Designing a minibinder for a phosphotyrosine protein phosphatase I domain

The target is a phosphotyrosine protein phosphatase I domain-containing protein from Actinomycetota.

Target sequence: MTEPREIVVVCYGNICRSPMGEVLLQRALDERLGEGAILVTSAGIGADDGRPPSQGTIKAMAARGIDLRFTRSTYLTAAHAARAWRLYCMEQYQMDRVRALLDEHPERVMLLDGEEVPDPIGSGQQIYDEVALQIERLLPAVVDDIARAISAEEAPV

Starting binder sequence: QRYKRRRAPFTVKDASGRTWYVLVTARTPVADDDDDDDDDAFENLSPDDPLFQEIAAEVRASQ

Here is the predicted structure of the unmutated complex.
């Protein structure tokens, strides 16, 4: 079977922001392009493998009918980054560090619609909810850009 | 330790009739110790996988 394009959503620890980005983007792409058209994963540039998402993230996603209790954090390896069709980071410094891992095509490492998403760690639930709302606001433009990029790749020369 | 990460977005309806979208990243030890360059690659879980059924039951029970 042909593997789908993979998009990796990246933050630092992979327990707060990037799990939200992963599930929200996956759902939006499934709706826009069809289920399984794009594989979305997430990882962290300083993650420990195997940690559950923060409670703030679990609760923010539960409010949206999404159950993240069974996701686990993943350290971003160079191999994982190299396999990705695109990577979306939450902050500029993360983007710079991921680009440093890549041998080719650093332009595939981006922010969500060019905007940083602040780290909610150590904050109250309201800040986690605001991060979720911010990501949701950014995603329509991100999804449109992804759809356009795929169309451009598949156009006749 | 090598793990296959499994990912299988699916929906579960709880006892109150609410539908949940569930995302799973499970780590399963590799059964054979072959040289595999894709150790951190994701595989979609089969809908028939016992892990799917276990998670679905837990989502239903937590509501």
């Amino acid at each position: 079977m042909t593997e789908p394009r993979e998009i990796v959503v990246v933050c630092y620890g992979n327990i707060c922001r990037s799990p939200m980005g992963e599930v929200l983007l996956q759902r939006a792409l499934d709706e826009r392009l069809g289920e399984g058209a794009i594989l979305v994963t997430s990882a962290g540039i300083g993650a420990d493998d195997g940690r559950p998402p923060s409670q703030g993230t679990i609760k923010a996603m539960a409010a949206r009918g999404i159950d993240l209790r069974f996701t686990r954090s993943t350290y971003l390896t160079a191999a994982h980054a190299a396999r990705a069709w695109r990577l979306y980071c939450m902050e500029q410094y993360q983007m710079d560090r991921v680009r440093a891992l890549l041998d080719e095509h650093p332009e595939r490492v981006m922010l969500l619609d060019g905007e940083e998403v602040p780290d909610p760690i150590g904050s109250g639930q309201q800040i986690y909810d605001e991060v979720a709302l911010q990501i949701e606001r950014l995603l329509p433009a991100v999804v449109d850009d992804i759809a356009r990029a795929i169309s451009a790749e598949e156009a006749p020369v | 330790q090598r793990y296959k990460r499994r990912r299988a977005p699916f929906t579960v309806k709880d006892a109150s009739g609410r539908t949940w979208y569930v995302l799973v990243t499970a780590r399963t030890p590799v059964a054979d110790d072959d040289d595999d360059d894709d150790d951190d690659a994701f595989e979609n879980l089969s809908p028939d996988d016992p892990l799917f059924q276990e998670i679905a039951a837990e989502v239903r029970a937590s509501q």

All structures and outcomes here are computed predictions, plausible but untested by experiment.

What happens when proline enters the binder's second strand, with L23P? Predicted affinity decreases. L23 rests against target E22, V23, L68 and T71, and forms a backbone hydrogen bond with target D67. The variant cannot be placed reliably on the target, but proline lacks a backbone NH and fits strands poorly, so it probably disturbs this pairing.

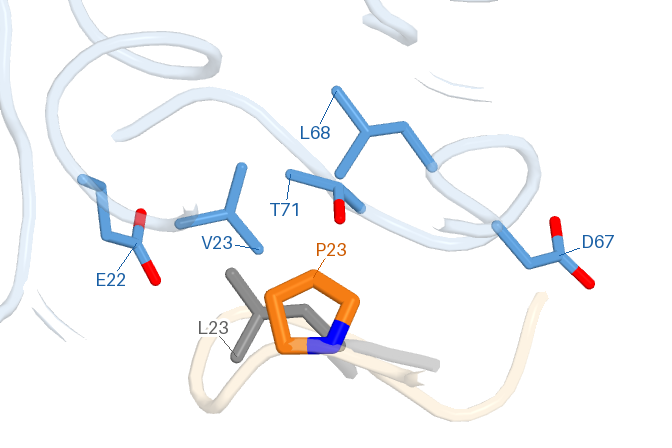
L23P with target E22, V23, D67, L68 and T71, showing the old side chain in gray, the new one in orange and target residues in blue. Throughout, dashed lines are the polar contacts of just the one model drawn; the text goes by what most predictions agree on, which may be fewer bonds.

Can tyrosine stand in for tryptophan on the same strand, with W20Y? The variant is predicted to bind worse. W20 lies across target A62, G65, I66 and D67. The new binding position is uncertain, though a single ring may cover too little of that surface.

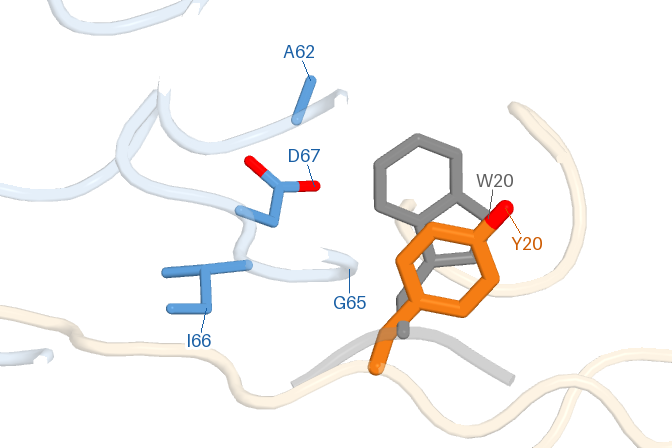
W20Y with target A62, G65, I66 and D67.

What does N44L do in a binder loop? Predicted affinity decreases sharply. N44 only grazes target L39, and the variant has no reliable placement, so contacts do not explain so large a loss. Asparagine may support a loop shape that leucine does not.

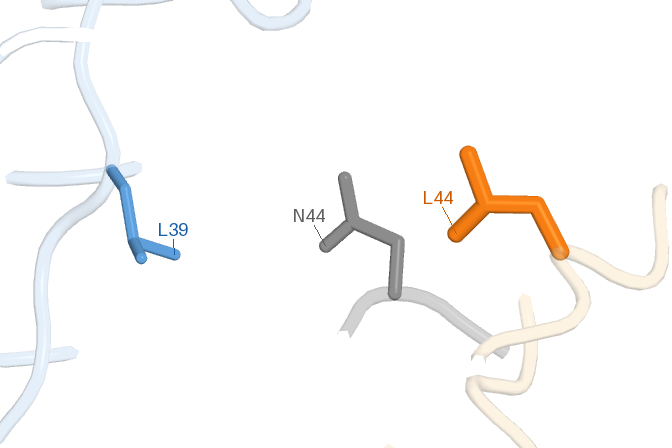
N44L, overlaid on the earlier design's pose, with target L39.

How does phenylalanine fare at binder position 20, with W20F? It too is predicted to bind worse, and whether it retains tryptophan's contacts with target A62 and G65 to D67 is unclear. Since single rings lose with or without a hydroxyl, tryptophan's broader face is probably what matters.

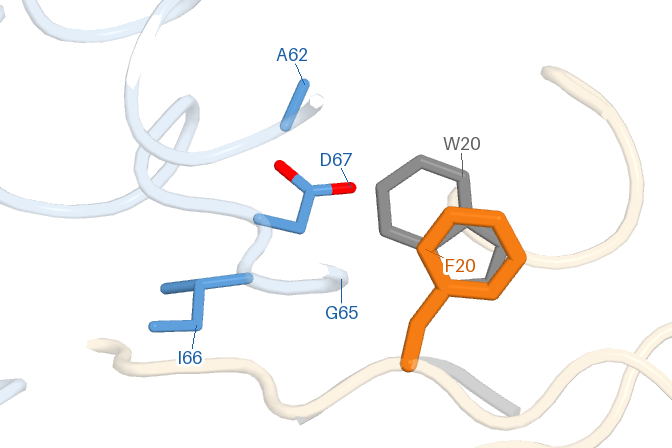
W20F with target A62, G65, I66 and D67.

What about proline in the binder's first strand, with R7P? Predicted affinity is about unchanged, and the mutation is not kept. R7 forms a salt bridge with target E22 and hydrogen bonds with target Q26 and the V40 backbone, whereas proline makes no lasting contact. The binder shifts and loses other contacts, but its R5 and R6 form salt bridges with target E3 and E22 respectively, and its Y3 meets target R83. These gains may offset the losses.

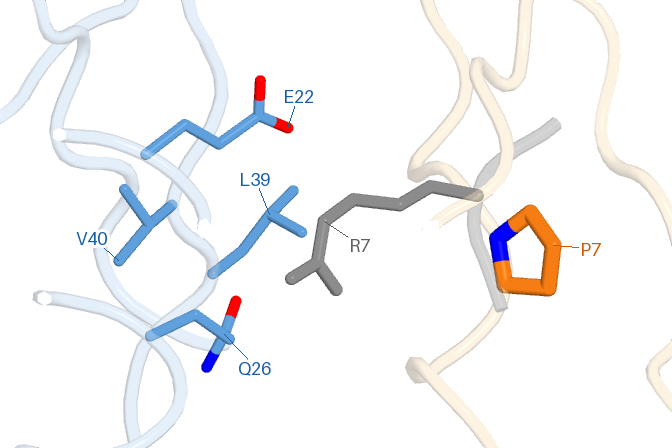
R7P with target E22, Q26, L39 and V40.

Does trimming a second-strand threonine, with T19A, matter? Predicted affinity stays about level, so the starting design remains the best design so far. Either residue only brushes target G65. Binder L23 and T25 trade packing against target T71 for hydrogen bonds to target T71 and R72, apparently an even exchange.

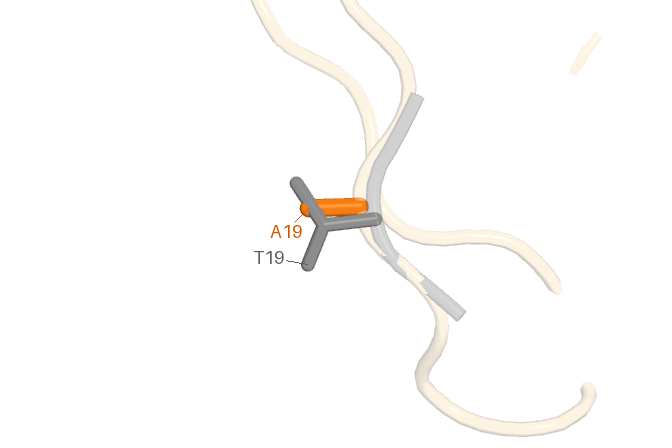
T19A, with no target residue near enough to be drawn.

What comes of enlarging an aromatic residue in the binder's loop, with F42W? Predicted affinity increases, and this becomes the best design so far. Both rings lie against target T41, which tryptophan may cover more fully. Elsewhere, binder T25 exchanges its contact with target T71 for a hydrogen bond to the target R72 backbone, and binder R5 leaves target T74. W42 is carried forward.

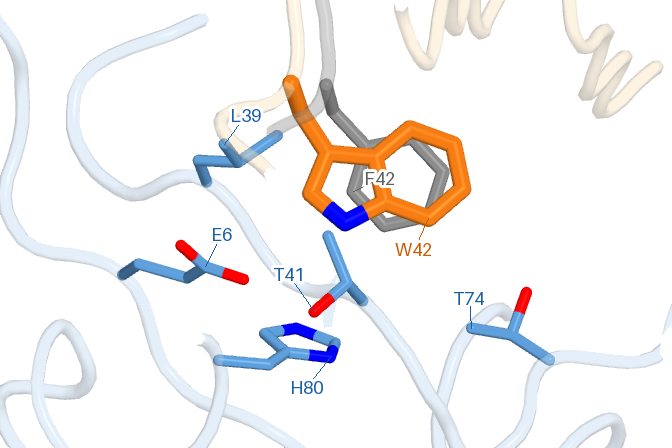
F42W with target E6, L39, T41, T74 and H80.

How does the second strand respond to V22Y? The variant is predicted to bind far worse than the best design so far. Binder V22 sits against target D67, while tyrosine's contacts cannot be assigned with confidence. A compact, strand-favoring valine may fit where a long aromatic side chain cannot.

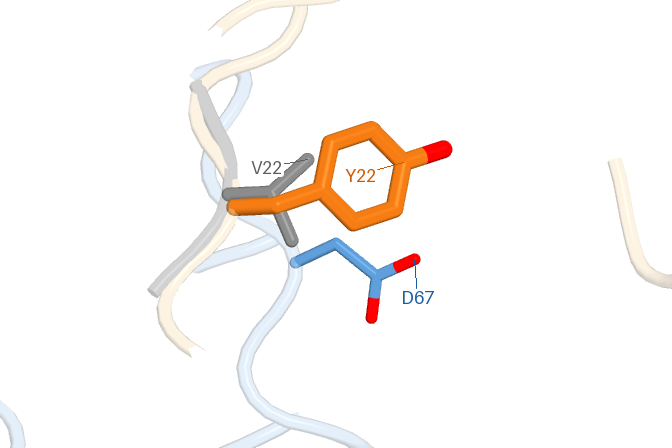
V22Y with target D67.

Is leucine interchangeable with its isomer, in L23I? No, predicted affinity decreases steeply. Leucine's contacts with target E22, V23, L68 and T71 give way to an uncertain binding position. Isoleucine is just as large and similarly hydrophobic but branches closer to the backbone, which suggests that this site is sensitive to shape.

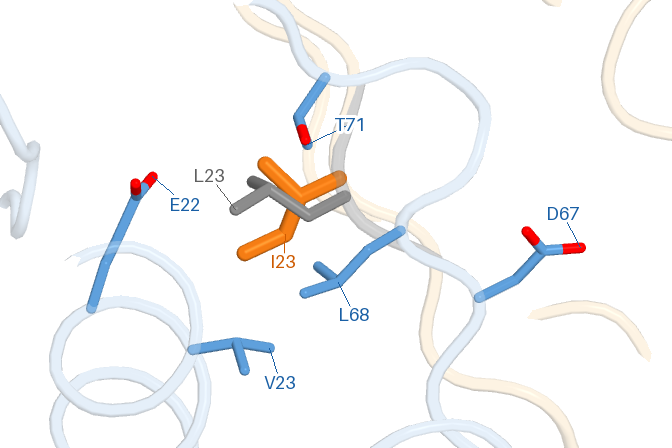
L23I with target E22, V23, D67, L68 and T71.

What if a second-strand ring becomes a polar amide, with Y21Q? The binder is predicted to bind worse. Glutamine keeps the backbone hydrogen bonds with target G65 and D67 but loses tyrosine's packing against target V23, R27 and I66. Backbone pairing seems to be only part of this position's value, and a new contact between binder V24 and target F70 does not make up the difference.

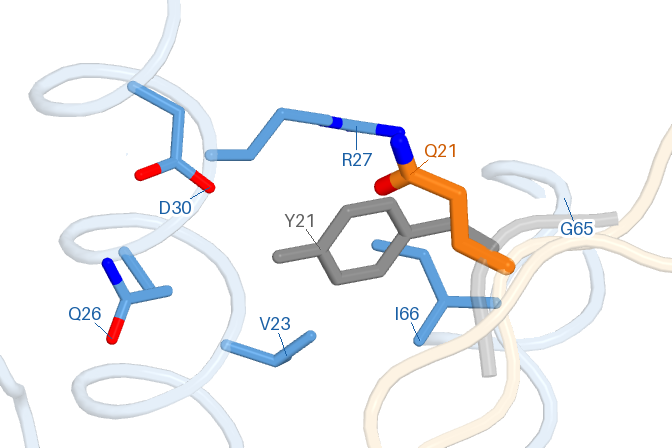
Y21Q with target V23, Q26, R27, D30, G65 and I66.

What does tyrosine bring to binder position 23, with L23Y? It brings a large decrease in predicted affinity. Tyrosine retains most of leucine's contacts and adds hydrogen bonds to target E22 and the V40 backbone. However, binder R7 loses its salt bridge with target E22, and binder Y21 loses contact with target R27. The tyrosine may be competing for R7's partners, making its new bonds at a neighbor's expense.

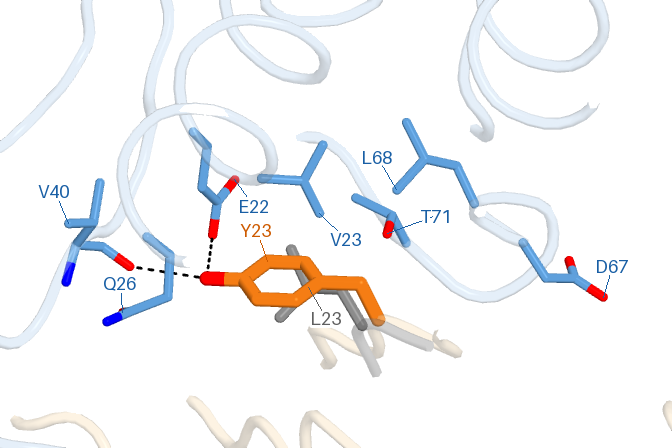
L23Y with target E22, V23, Q26, V40, D67, L68 and T71.

And the same ring without the hydroxyl, L23F? This variant is also predicted to bind worse than the best design so far. Phenylalanine still touches target V23 and L68 but trades target E22 and T71 for Q26 and I66. Despite some added packing elsewhere, binder R7 loses its salt bridge and its hydrogen bonds to target Q26 and V40. Both rings disturb R7, pointing to bulk as a likely problem.

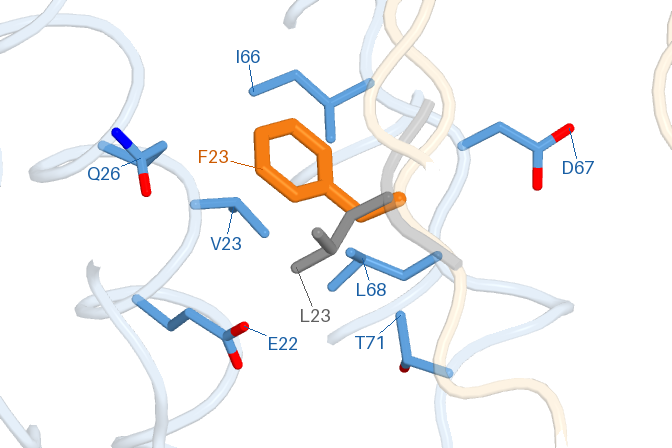
L23F with target E22, V23, Q26, I66, D67, L68 and T71.

What does another negative charge do in the binder's acidic loop, with A41D? Predicted affinity decreases. A41 lightly touches target R83, but aspartate forms no salt bridge or other persistent contact, and binder R27 loses its packing against target D49. Repulsion from the binder's preceding run of aspartates may unsettle the loop.

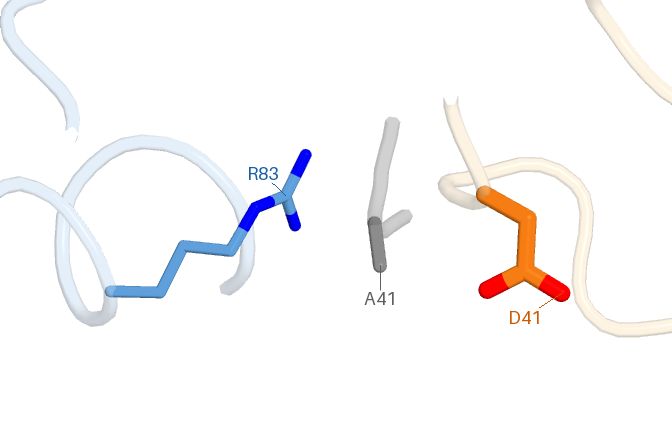
A41D with target R83.

How does a more hydrophobic second strand fare, with T25L? It is predicted to bind worse. Leucine keeps the backbone pairing with target F70 and leans on target T71 and R72, but threonine's hydrogen bond to the R72 backbone disappears. Binder R7 also loses its hydrogen bonds to target Q26 and V40. The added packing seems worth less than those polar contacts.

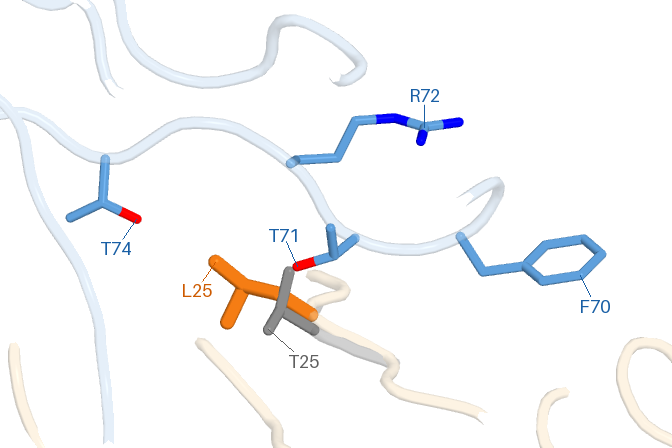
T25L with target F70, T71, R72 and T74.

What about a longer acid in the loop, with A41E? Again, predicted affinity decreases. Like alanine, glutamate only skims target R83, so the contacts offer no explanation. That both acids lose suggests extra negative charge is unwelcome here, even near an arginine.

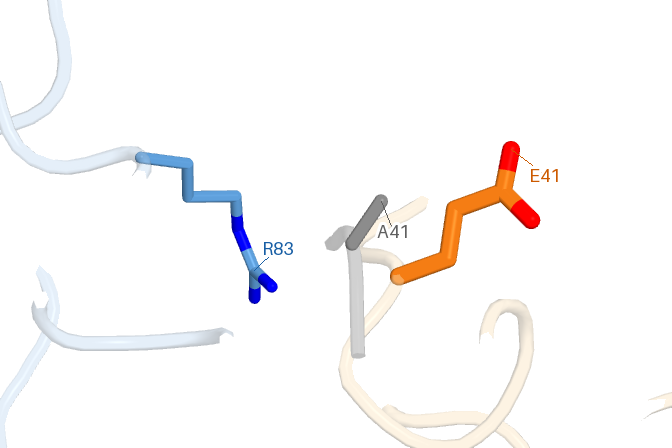
A41E with target R83.

What follows from shortening an acid in the binder's helix, with E58D? The variant is predicted to bind worse. Both acids touch target F70, but binder V59 loses its contact with that ring. Aspartate is a poorer helix former and holds its charge nearer the backbone, either of which could impair the fit.

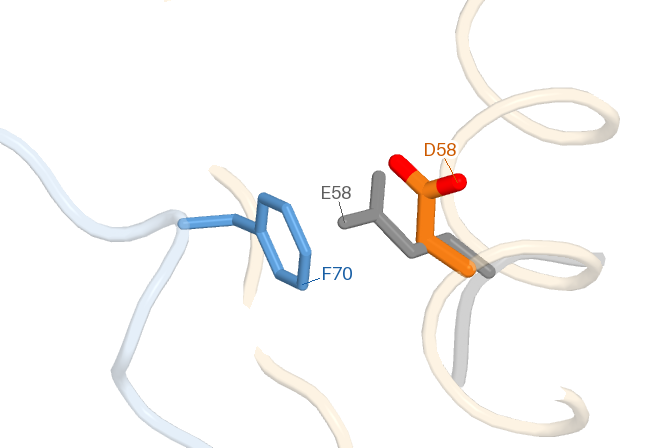
E58D with target F70.

What happens when a hydrophobic residue in that helix shrinks, with I55A? Predicted affinity increases, and A55 joins W42 in the best design so far. Alanine maintains isoleucine's contact with target F70. Binder V24 now reaches that ring too, and binder W42 meets target T74, although binder L23 loses contact with target V23. The smaller side chain may let helix and strand settle more closely around F70.

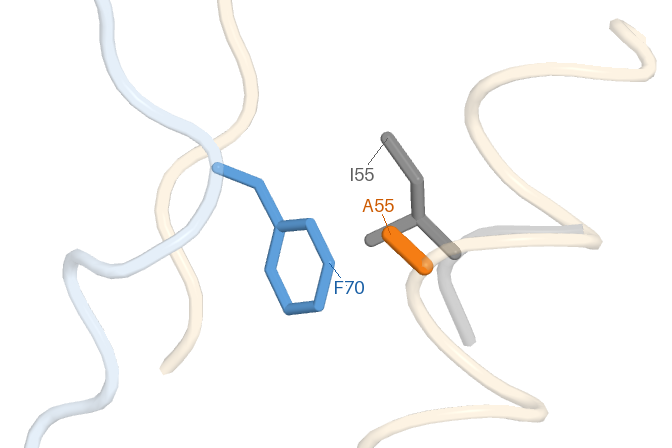
I55A with target F70.

How does alanine do one helical turn along, with E58A? The variant is predicted to bind better, and the mutation is kept. Alanine touches target F70 as glutamate does. Binder E54 gains contact with that ring and binder A41 with target R83, while binder L23 loses target L68. Given the result with aspartate, shortening alone is an unlikely cause; removing the charge or favoring the helix is more plausible.

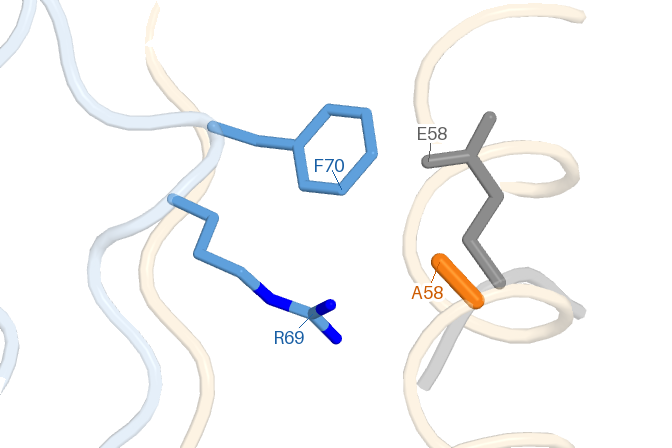
E58A with target R69 and F70.

The best design overall combines F42W, I55A and E58A. It is predicted to bind far better than the starting design, with a confidently modelled interface.

Final binder sequence: QRYKRRRAPFTVKDASGRTWYVLVTARTPVADDDDDDDDDAWENLSPDDPLFQEAAAAVRASQ

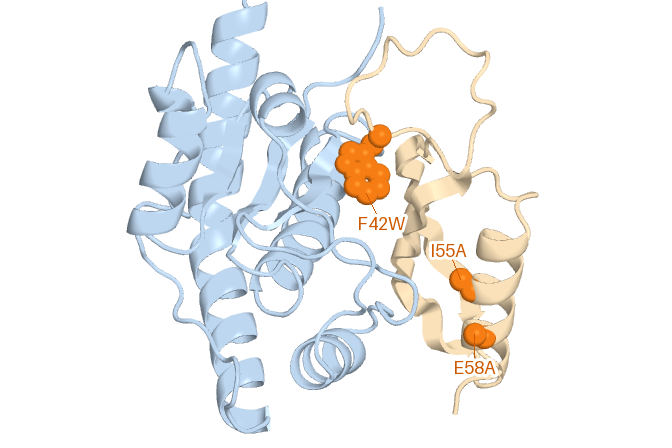
The final complex, with the target in pale blue, the binder in pale orange and side chains that differ from the start as orange spheres.

What, then, does this target want from a binder? The predictions favor a strand that pairs with the target backbone at G65, D67 and F70 and carries closely fitted side chains. On the binder, that means a broad tryptophan at 20, an aromatic tyrosine at 21, a compact valine at 22, leucine's particular shape at 23 and a hydrogen-bonding threonine at 25. Around this strand, they favor alanines at binder positions 55 and 58 facing target F70, and tryptophan at binder position 42 against target T41 and T74. Binder R7 supplies a positive partner for target E22, though binder R6 appears able to take over.

The predictions argue against proline, isoleucine or the tested aromatic rings at binder position 23, single rings at 20, tyrosine at 22, acids at 41, leucine at 25 or 44, and aspartate at 58. They also caution against gaining a contact at the cost of those a neighboring residue already makes.